Student: What surface of this Streptomycetaceae phospholipase does the nanobody cover?

Target: MPRVTTPDHHTQDPHQHEHLPLPVPSHKGSVVLDIGAGNGALVIHANAVDDGLEIHISPAGRDEQRTHAAVRPRHLPDRTLFAAVITPLPAGSYTVWHQHGARHGTTVINDGQVSDYQWT

Starting nanobody: AVQLQASGGGFVQPGGSLRLSCAASGFTSDSYVVGWFRQAPGKEREFVSAILWISDTTYYADSVKGRFTISRDNSKNTVYLQMNSLRAEDTATYYCAAGNSLSADARKWSYWGQGTQVTVSS

Predicted structure:
């Protein structure tokens, strides 16, 4: 049985930071993007105690070109995860940073892929 | 296992609207993305729209931008495609798909539902 044609609504992003070549981190609510345009997405998995933690990343070799996202509850059909999500994110290698500037690790973003990274 | 059930297709006049639904269950970490593809007779499956469930980021093919809206209901395991200003060239079987792909290449998508027919005709 077809459903009534009423669209849903989403909320807006409260904050912004420096935007050198990296795209703006994902906003709360809908963001319209072009698929397959050399970008992927990164899901950084954390724990409930990390809710609100801002996680910073930068392209390999360009430590000053940071973007970030906050760990937040993420509601999937069958569970809730605590994760920071960064999309769109140009394909390439990235450094993930600890809160106070040490390197946490590295990850590779592939065009057209959602990648997972373990913060904890 | 991921199971997807598309519904809501039908006959509509040009300029009309339809809303497709994709009921989903069994989602895992390899299915953060749900999307819609369509296929007209004699053509390959064509990307229409996708939603990255974990962030609600949405994606659209150029041919449908401004006319189609993808969304989901947080309290239900359902993704919707609201199709407005329909045209004859939108006539196709519409399929929902899932995976961790943000690619227009249908071969990169892991899970597929049965199709629902949309016919736009005078």
């Amino acid at each position: 049985m077809p459903r009534v044609t009423t669209p849903d609504h989403h909320t807006q992003d409260p904050h912004q930071h420096e935007h050198l070549p990296l795209p703006v981190p994902s906003h709360k609510g809908s963001v319209v993007l072009d698929i397959g345009a050399g970008n992927g997405a990164l899901v950084i998995h954390a724990n409930a105690v990390d809710d609100g933690l801002e996680i910073h990343i930068s392209p390999a070799g360009r430590d000053e070109q940071r973007t970030h996202a906050a760990v937040r509850p993420r509601h999937l059909p069958d569970r809730t995860l605590f994760a920071a999500v960064i999309t769109p994110l140009p394909a390439g290698s990235y450094t993930v940073w600890h809160q106070h500037g040490a390197r946490h690790g590295t990850t590779v973003i592939n065009d057209g892929q959602v990648s997972d990274y373990q913060w904890t | 296992a991921v199971q997807l059930q598309a519904s809501g297709g039908g006959f509509v006049q040009p300029g009309g609207s339809l809303r497709l639904s994709c009921a989903a269950s069994g989602f895992t970490s390899d299915s953060y993305v749900v999307g819609w593809f369509r296929q007209a007779p004699g053509k390959e499956r064509e990307f229409v729209s996708a939603i990255l469930w974990i962030s609600d980021t949405t994606y659209y093919a150029d041919s449908v931008k401004g006319r189609f809206t993808i969304s989901r209901d947080n309290s239900k395991n359902t993704v919707y495609l609201q199709m407005n200003s329909l045209r004859a060239e939108d006539t196709a079987t519409y399929y929902c798909a899932a995976g961790n792909s943000l690619s227009a290449d249908a071969r990169k998508w892991s899970y597929w539902g049965q199709g629902t027919q949309v016919t736009v005709s005078s």

Tutor: It covers several strands, rich in valine and leucine, and the adjoining loops. CDR2 pairs its backbone with target V31 and L33, CDR3 does so with target G36, G112 and V114, and CDR1 lies against target L76 and P77. Numbering is sequential along each chain. The structures, and every verdict on binding, come from computation rather than measurement.

Student: What does L52->G do in the binder's CDR2?

Tutor: It is predicted to be strongly deleterious. L52 only grazes target A41, V85, T87 and V114, yet with glycine the binder cannot be placed reliably. Leucine may support the loop's shape, which flexible glycine would loosen.

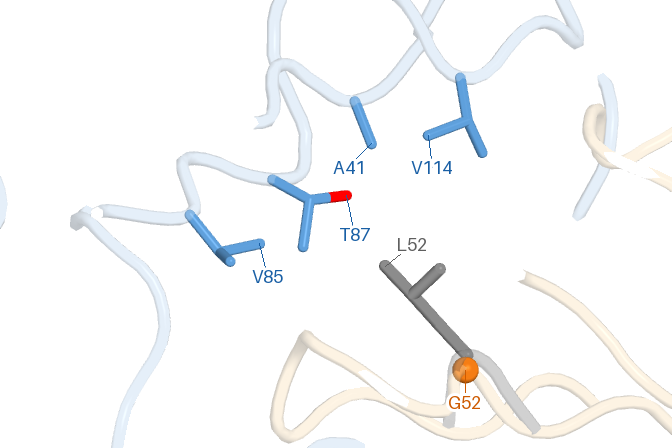
L52->G is overlaid on the earlier pose, with the old side chain gray, the new residue orange, and target A41, V85, T87 and V114 blue. These views use one predicted model apiece and draw its polar contacts as dashes; some don't hold up in repeat predictions, and the text doesn't count them.

Student: And D30->S, in CDR1?

Tutor: Computed binding goes up, so this becomes the parent sequence, on which further replacements are made. Neither residue holds a steady contact, while binder F27 loses target P77 and R79, and binder Y32 loses target L76. The contacts do not explain the gain.

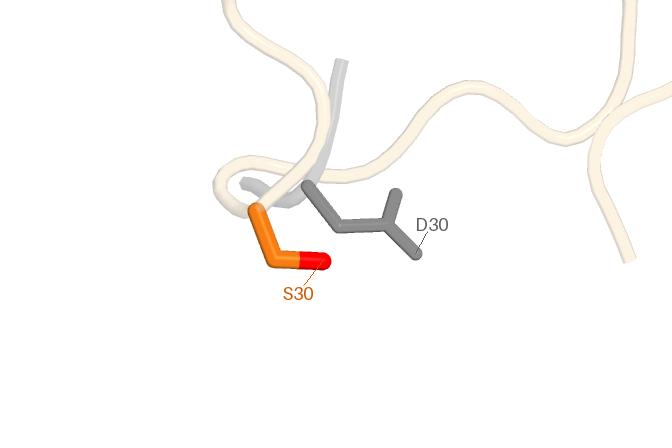
D30->S is shown with no target residue near enough to draw.

Student: What about T58->F, in CDR2?

Tutor: It is predicted to be beneficial and is kept. Backbone pairing with target V31 and L33 persists, while threonine's extra hydrogen bond to that valine disappears. Phenylalanine suits a strand, but no new contact accounts for the improvement.

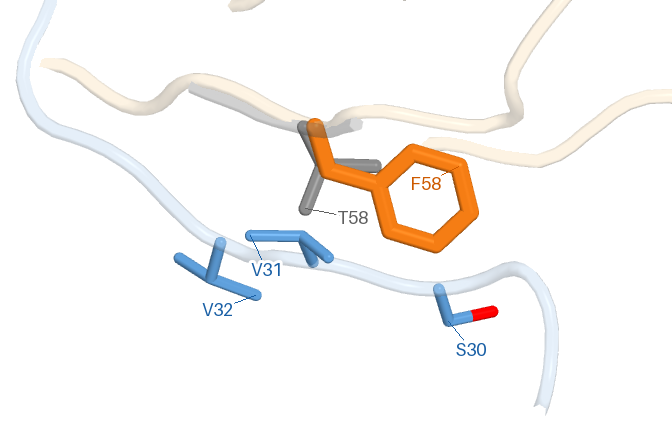
T58->F appears beside target S30, V31 and V32.

Student: Next door, T57->I?

Tutor: Predicted affinity is about the same, and threonine stays. Isoleucine adds target V31 to the existing contact with target L33, but binder L52 loses target V114, perhaps an even trade.

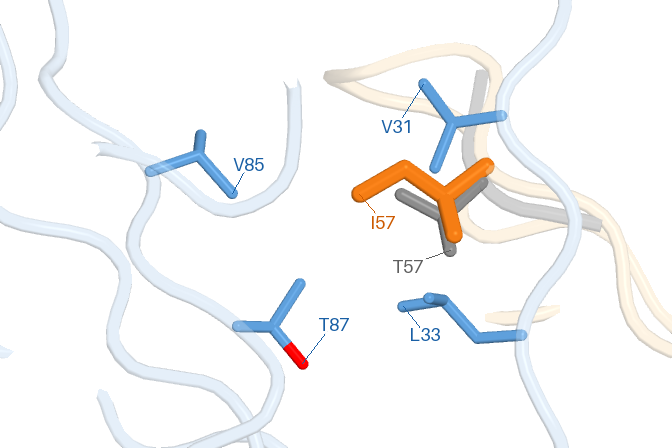
T57->I is drawn with target V31, L33, V85 and T87.

Student: How does S103->H fare in CDR3?

Tutor: The variant is predicted to bind more weakly. Serine skims target I35 and G112, whereas histidine rests against that glycine. Binder L102 gains target I35, but binder T57 loses target L33.

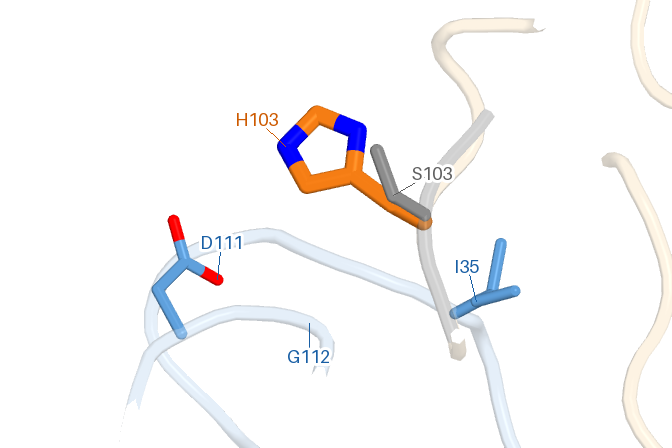
S103->H is shown near target I35, D111 and G112.

Student: And S103->M?

Tutor: Computed binding goes down here too, so serine remains. Methionine also leans on target G112, and binder L102 gains target G40. Two different larger residues add contact without benefit, suggesting that a small one fits best beside this loop.

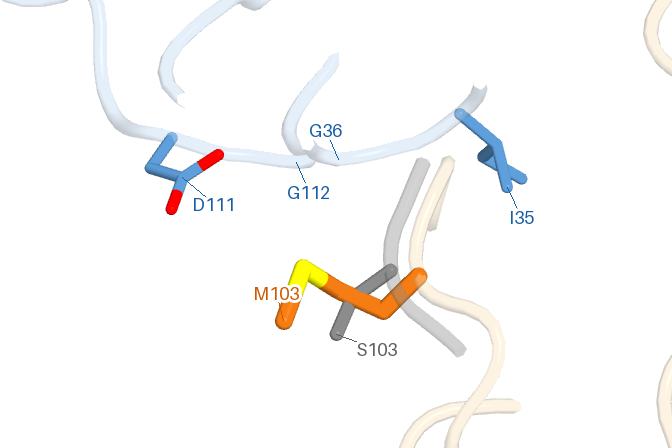
S103->M is shown near target I35, G36, D111 and G112.

Student: What happens with I54->E + D56->Y + N100->A, across CDR2 and CDR3?

Tutor: Predicted affinity is far lower, and no dependable pose emerges. In the parent sequence, I54 touches target V43 and R74, D56 brushes target G29 to V31, and N100 pairs its backbone with target V114. Putting a charge against valine could be costly, but this round cannot single out one replacement.

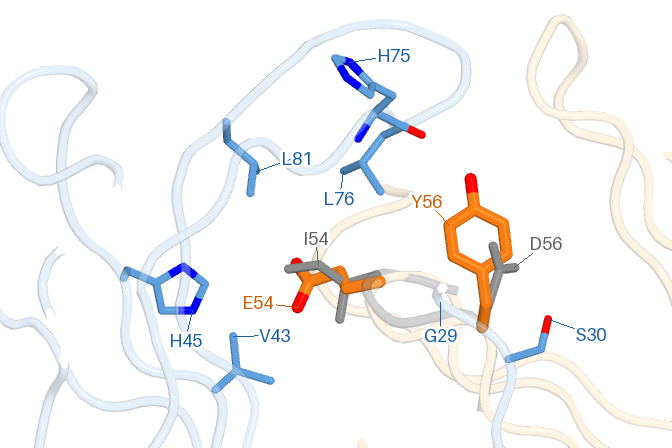
I54->E + D56->Y is overlaid on the earlier pose, near target G29, S30, V43 and L76.

Student: And S30->T + L52->V + F58->Y, in CDR1 and CDR2?

Tutor: The set is predicted to destabilize the complex greatly. The binder shifts, and its position 58 exchanges backbone pairing with target V31 and L33 for contact with target H27 and K28. Binder T30 and V52 have no stable partners, whereas serine lightly touched the target and leucine met its V114. Losing the pairing plausibly matters, whichever replacement causes it.

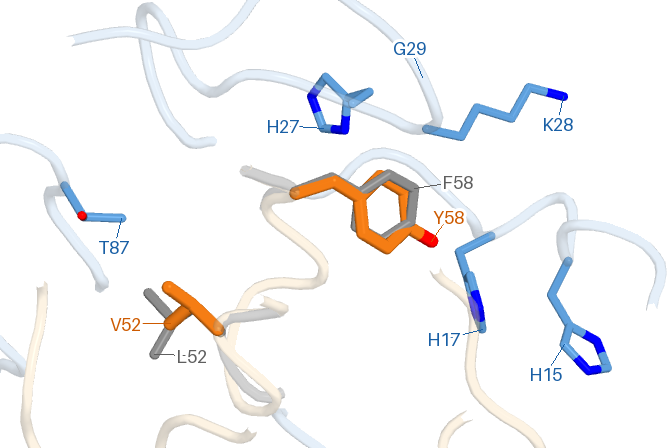
F58->Y + L52->V is shown near target H27, K28 and T87, with the old binder overlaid on the new pose.

Student: What of W53->L + S55->A + K108->R, in CDR2 and CDR3?

Tutor: This design is predicted to bind more tightly and becomes the parent sequence. In a shifted pose, L53 touches target L76 as well as the P77 that tryptophan met. A55 keeps target V85, a natural partner for a methyl group. Lysine had no steady contact, but R108 lies against target G112 and hydrogen-bonds to the backbone there and at target D111, a role suited to arginine's several donors. Binder G26, F27 and Y32 also gain target D78, P77 and V43, respectively. Binder D62 moves away from the like-charged target D34, although binder S31 and L52 lose contacts. The credit belongs to the three replacements together.

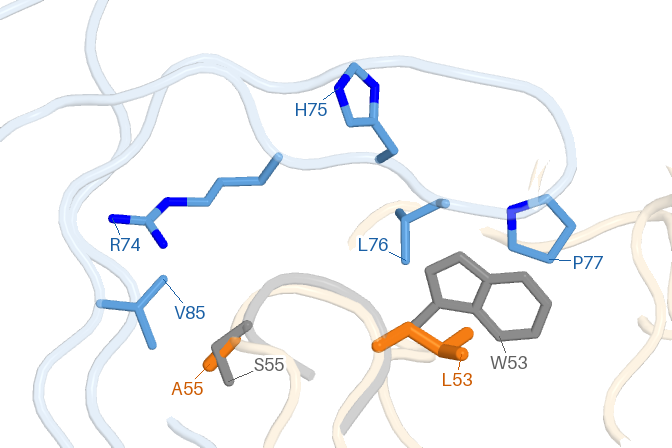
S55->A + W53->L is shown near target L76, P77 and V85, with the old binder overlaid on the new pose.

Student: How about F27->R + Y32->S + T57->S, in CDR1 and CDR2?

Tutor: Computed binding goes down sharply. F27 lay on target P77; in the altered pose, arginine sits near target R79, another positive charge. Y32 touched target V43, L76 and V114 and hydrogen-bonded to target H45 and D116, none of which serine maintains. S57 loses target V31 and L33. Stripping two aromatic rings from the interface is a plausible cause.

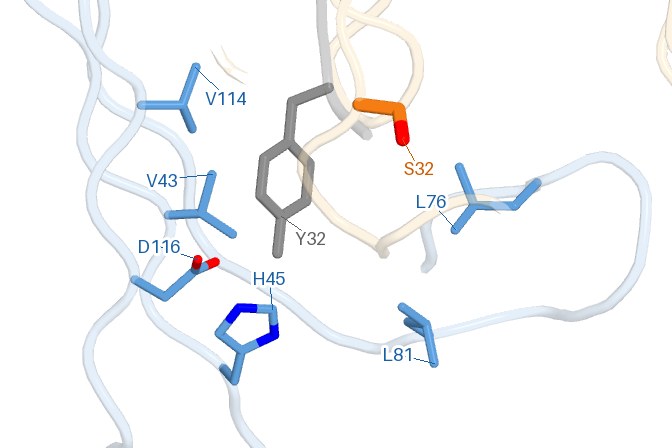
Y32->S is drawn with target V43, H45, L76, V114 and D116.

Student: What does Y59->H do in CDR2?

Tutor: It is predicted to be highly deleterious. Tyrosine spans target L33, D34 and I35, while histidine reaches only the leucine. The pose moves, and binder F58 loses its backbone bond to target V31 and its side contacts. The larger, less polar ring appears to brace the strand pairing.

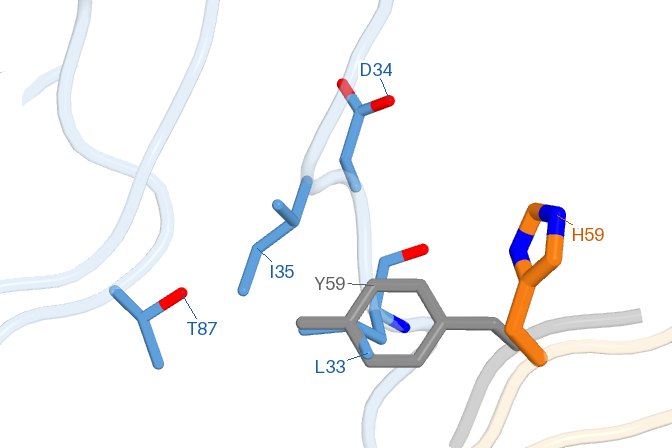
Y59->H appears beside target L33, D34, I35 and T87.

Student: And T57->S alone?

Tutor: It is predicted to be neutral and is not kept. Without threonine's methyl group, contact with target V31 and L33 fades, and binder L102 loses its bond to target G36. This tolerance points toward the CDR1 replacements as the trouble in the earlier combination.

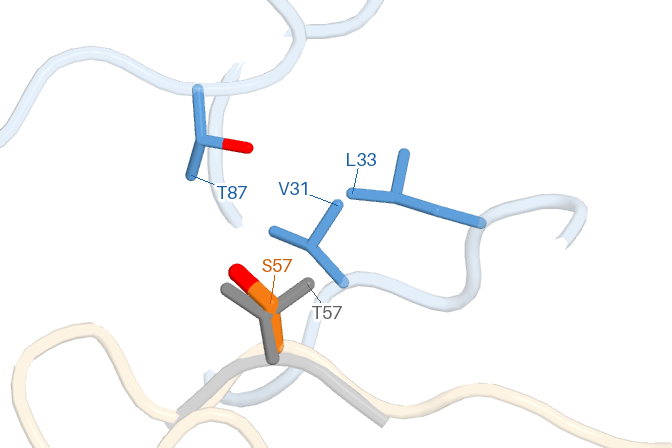
T57->S is drawn with target V31, L33 and T87.

Student: What about T57->W + Y59->K + A104->N, in CDR2 and CDR3?

Tutor: That variant is predicted to bind far more weakly. The binder shifts: W57 meets target T87 instead of V31 and L33, K59 merely skims target D34, and N104 loses alanine's light touch on target I35. Binder F47 also loses that isoleucine, and binder F58 its bond to target V31. Removing Y59 may suffice, though tryptophan's bulk could contribute.

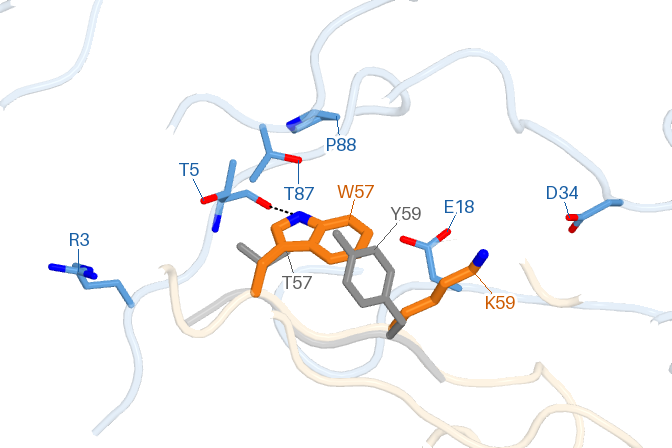
T57->W + Y59->K is shown near target D34, T87 and P88, with the old binder overlaid on the new pose.

Student: And V33->F, in CDR1?

Tutor: Predicted affinity is lower. Phenylalanine presses on target V114, which valine hardly reached, and binder S31 and L52 join it. However, the pose shifts and binder Y32 loses target V43, H45 and L76. The added bulk seems to displace a more useful neighbor.

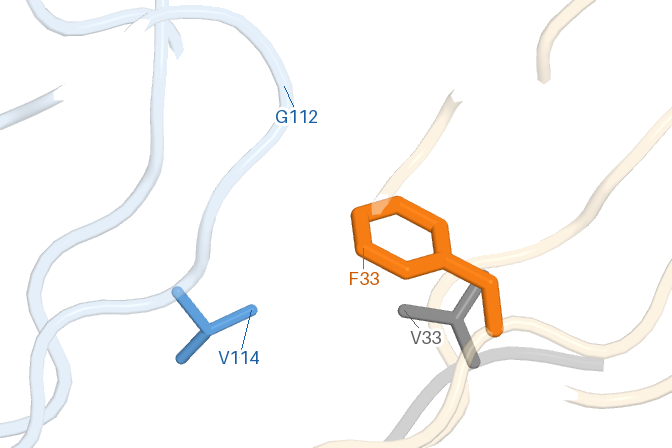
V33->F appears beside target G112 and V114.

Student: What does Y32->R do in the same loop?

Tutor: It is predicted to destabilize the complex. Arginine forms a salt bridge with target D116 but gives up tyrosine's nonpolar contacts and its bond to target H45. Binder G26, L53 and I54 lose contacts too. A charge pair apparently cannot replace a ring that serves both greasy and polar partners.

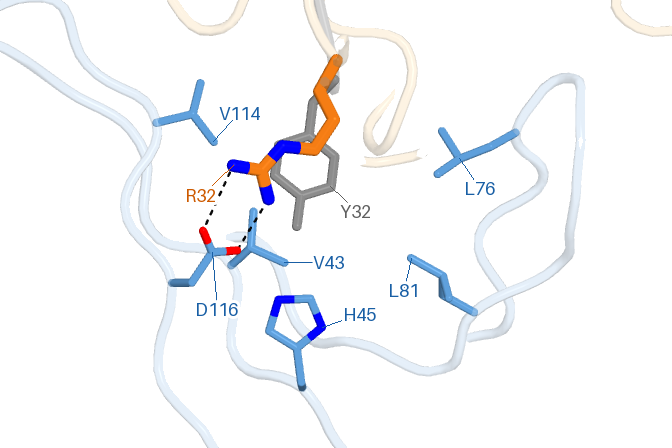
Y32->R is drawn with target V43, H45, L76, V114 and D116.

Student: Back in CDR2, F58->R?

Tutor: Computed binding is essentially unchanged, and phenylalanine stays. Contact with target S30 and V32 goes, but the backbone bonds to target V31 and L33 survive.

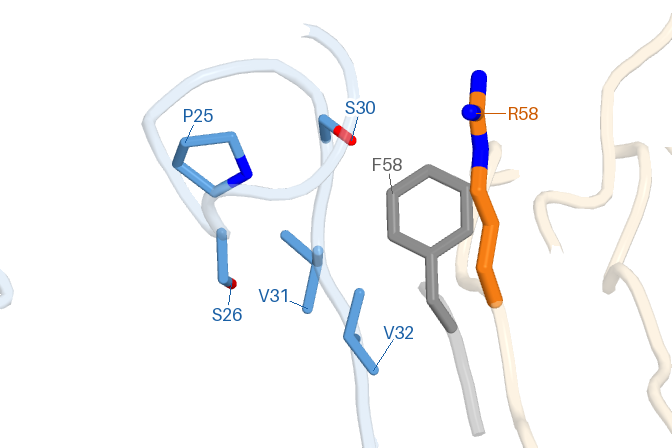
F58->R is shown near target S30, V31 and V32.

Student: And the reversion, F58->T?

Tutor: It is also predicted to be neutral, leaving the parent sequence as it is. Threonine loses the same contacts, keeps the pairing and restores its extra bond to target V31. Phenylalanine's earlier advantage thus seems to depend on the surrounding sequence or pose.

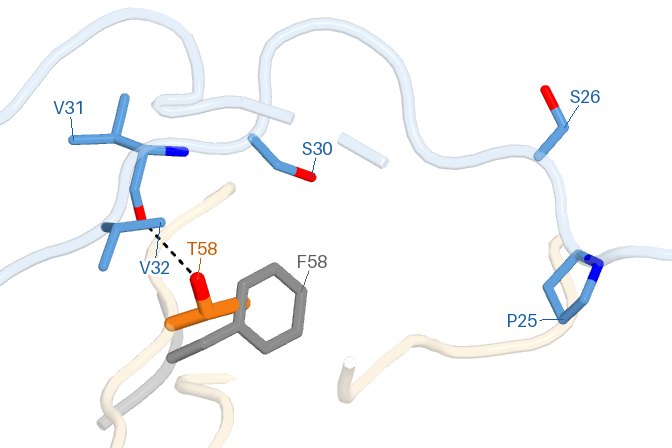
F58->T is shown near target S30, V31 and V32.

Student: How does L53->N fare in CDR2?

Tutor: It is predicted to be deleterious. Leucine covers target L76 and P77, while asparagine only brushes the former. The pose shifts, and binder G26, F27 and Y32 lose target D78, P77 and V43, respectively. As the two residues are similar in size, polarity is the likely problem.

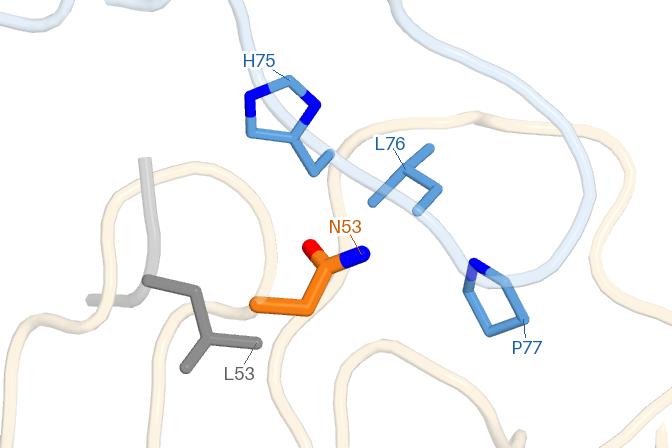
L53->N appears beside target H75, L76 and P77.

Student: Which design comes out best overall?

Tutor: The one carrying D30->S + W53->L + S55->A + T58->F + K108->R. Its predicted affinity is far higher than at the start, and its interface is modelled with confidence.

Final nanobody: AVQLQASGGGFVQPGGSLRLSCAASGFTSSSYVVGWFRQAPGKEREFVSAILLIADTFYYADSVKGRFTISRDNSKNTVYLQMNSLRAEDTATYYCAAGNSLSADARRWSYWGQGTQVTVSS

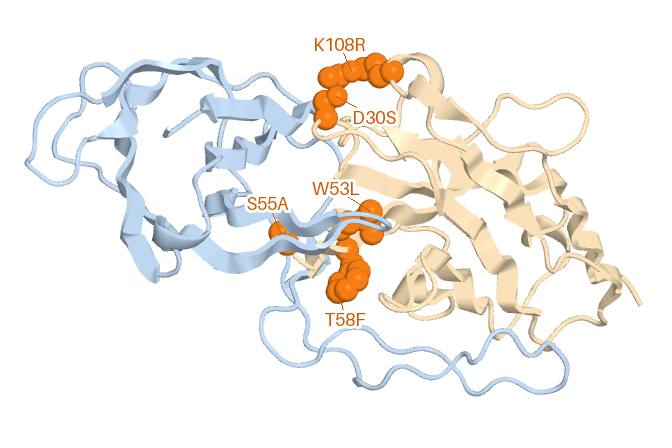
The whole final complex shows the target in pale blue and the binder in pale orange, with side chains that differ from the start as orange spheres.

Student: So what does this target want from a binder?

Tutor: The predictions favor backbone pairing between binder position 58 and target V31 and L33, braced by binder Y59 across target L33 to I35. They favor tyrosine at binder position 32, offering a ring to target V43, L76 and V114 and hydrogen bonds to target H45 and D116, and a nonpolar residue at binder position 53 against target L76 and P77. Binder I54 and A55 on the nonpolar strands, and R108 reaching the target backbone, fit this picture, though they are varied only in combinations. Binder N100 and L102 supply further backbone bonds.

Within the binder, position 57 tolerates threonine, serine or isoleucine, and 58 tolerates phenylalanine, threonine or arginine. The predictions disfavor glycine at 52, asparagine at 53, added bulk at 33 or 103, and replacing the tyrosines at 32 or 59. A new contact seldom helps computed binding when it costs the strand pairing or dislodges those rings.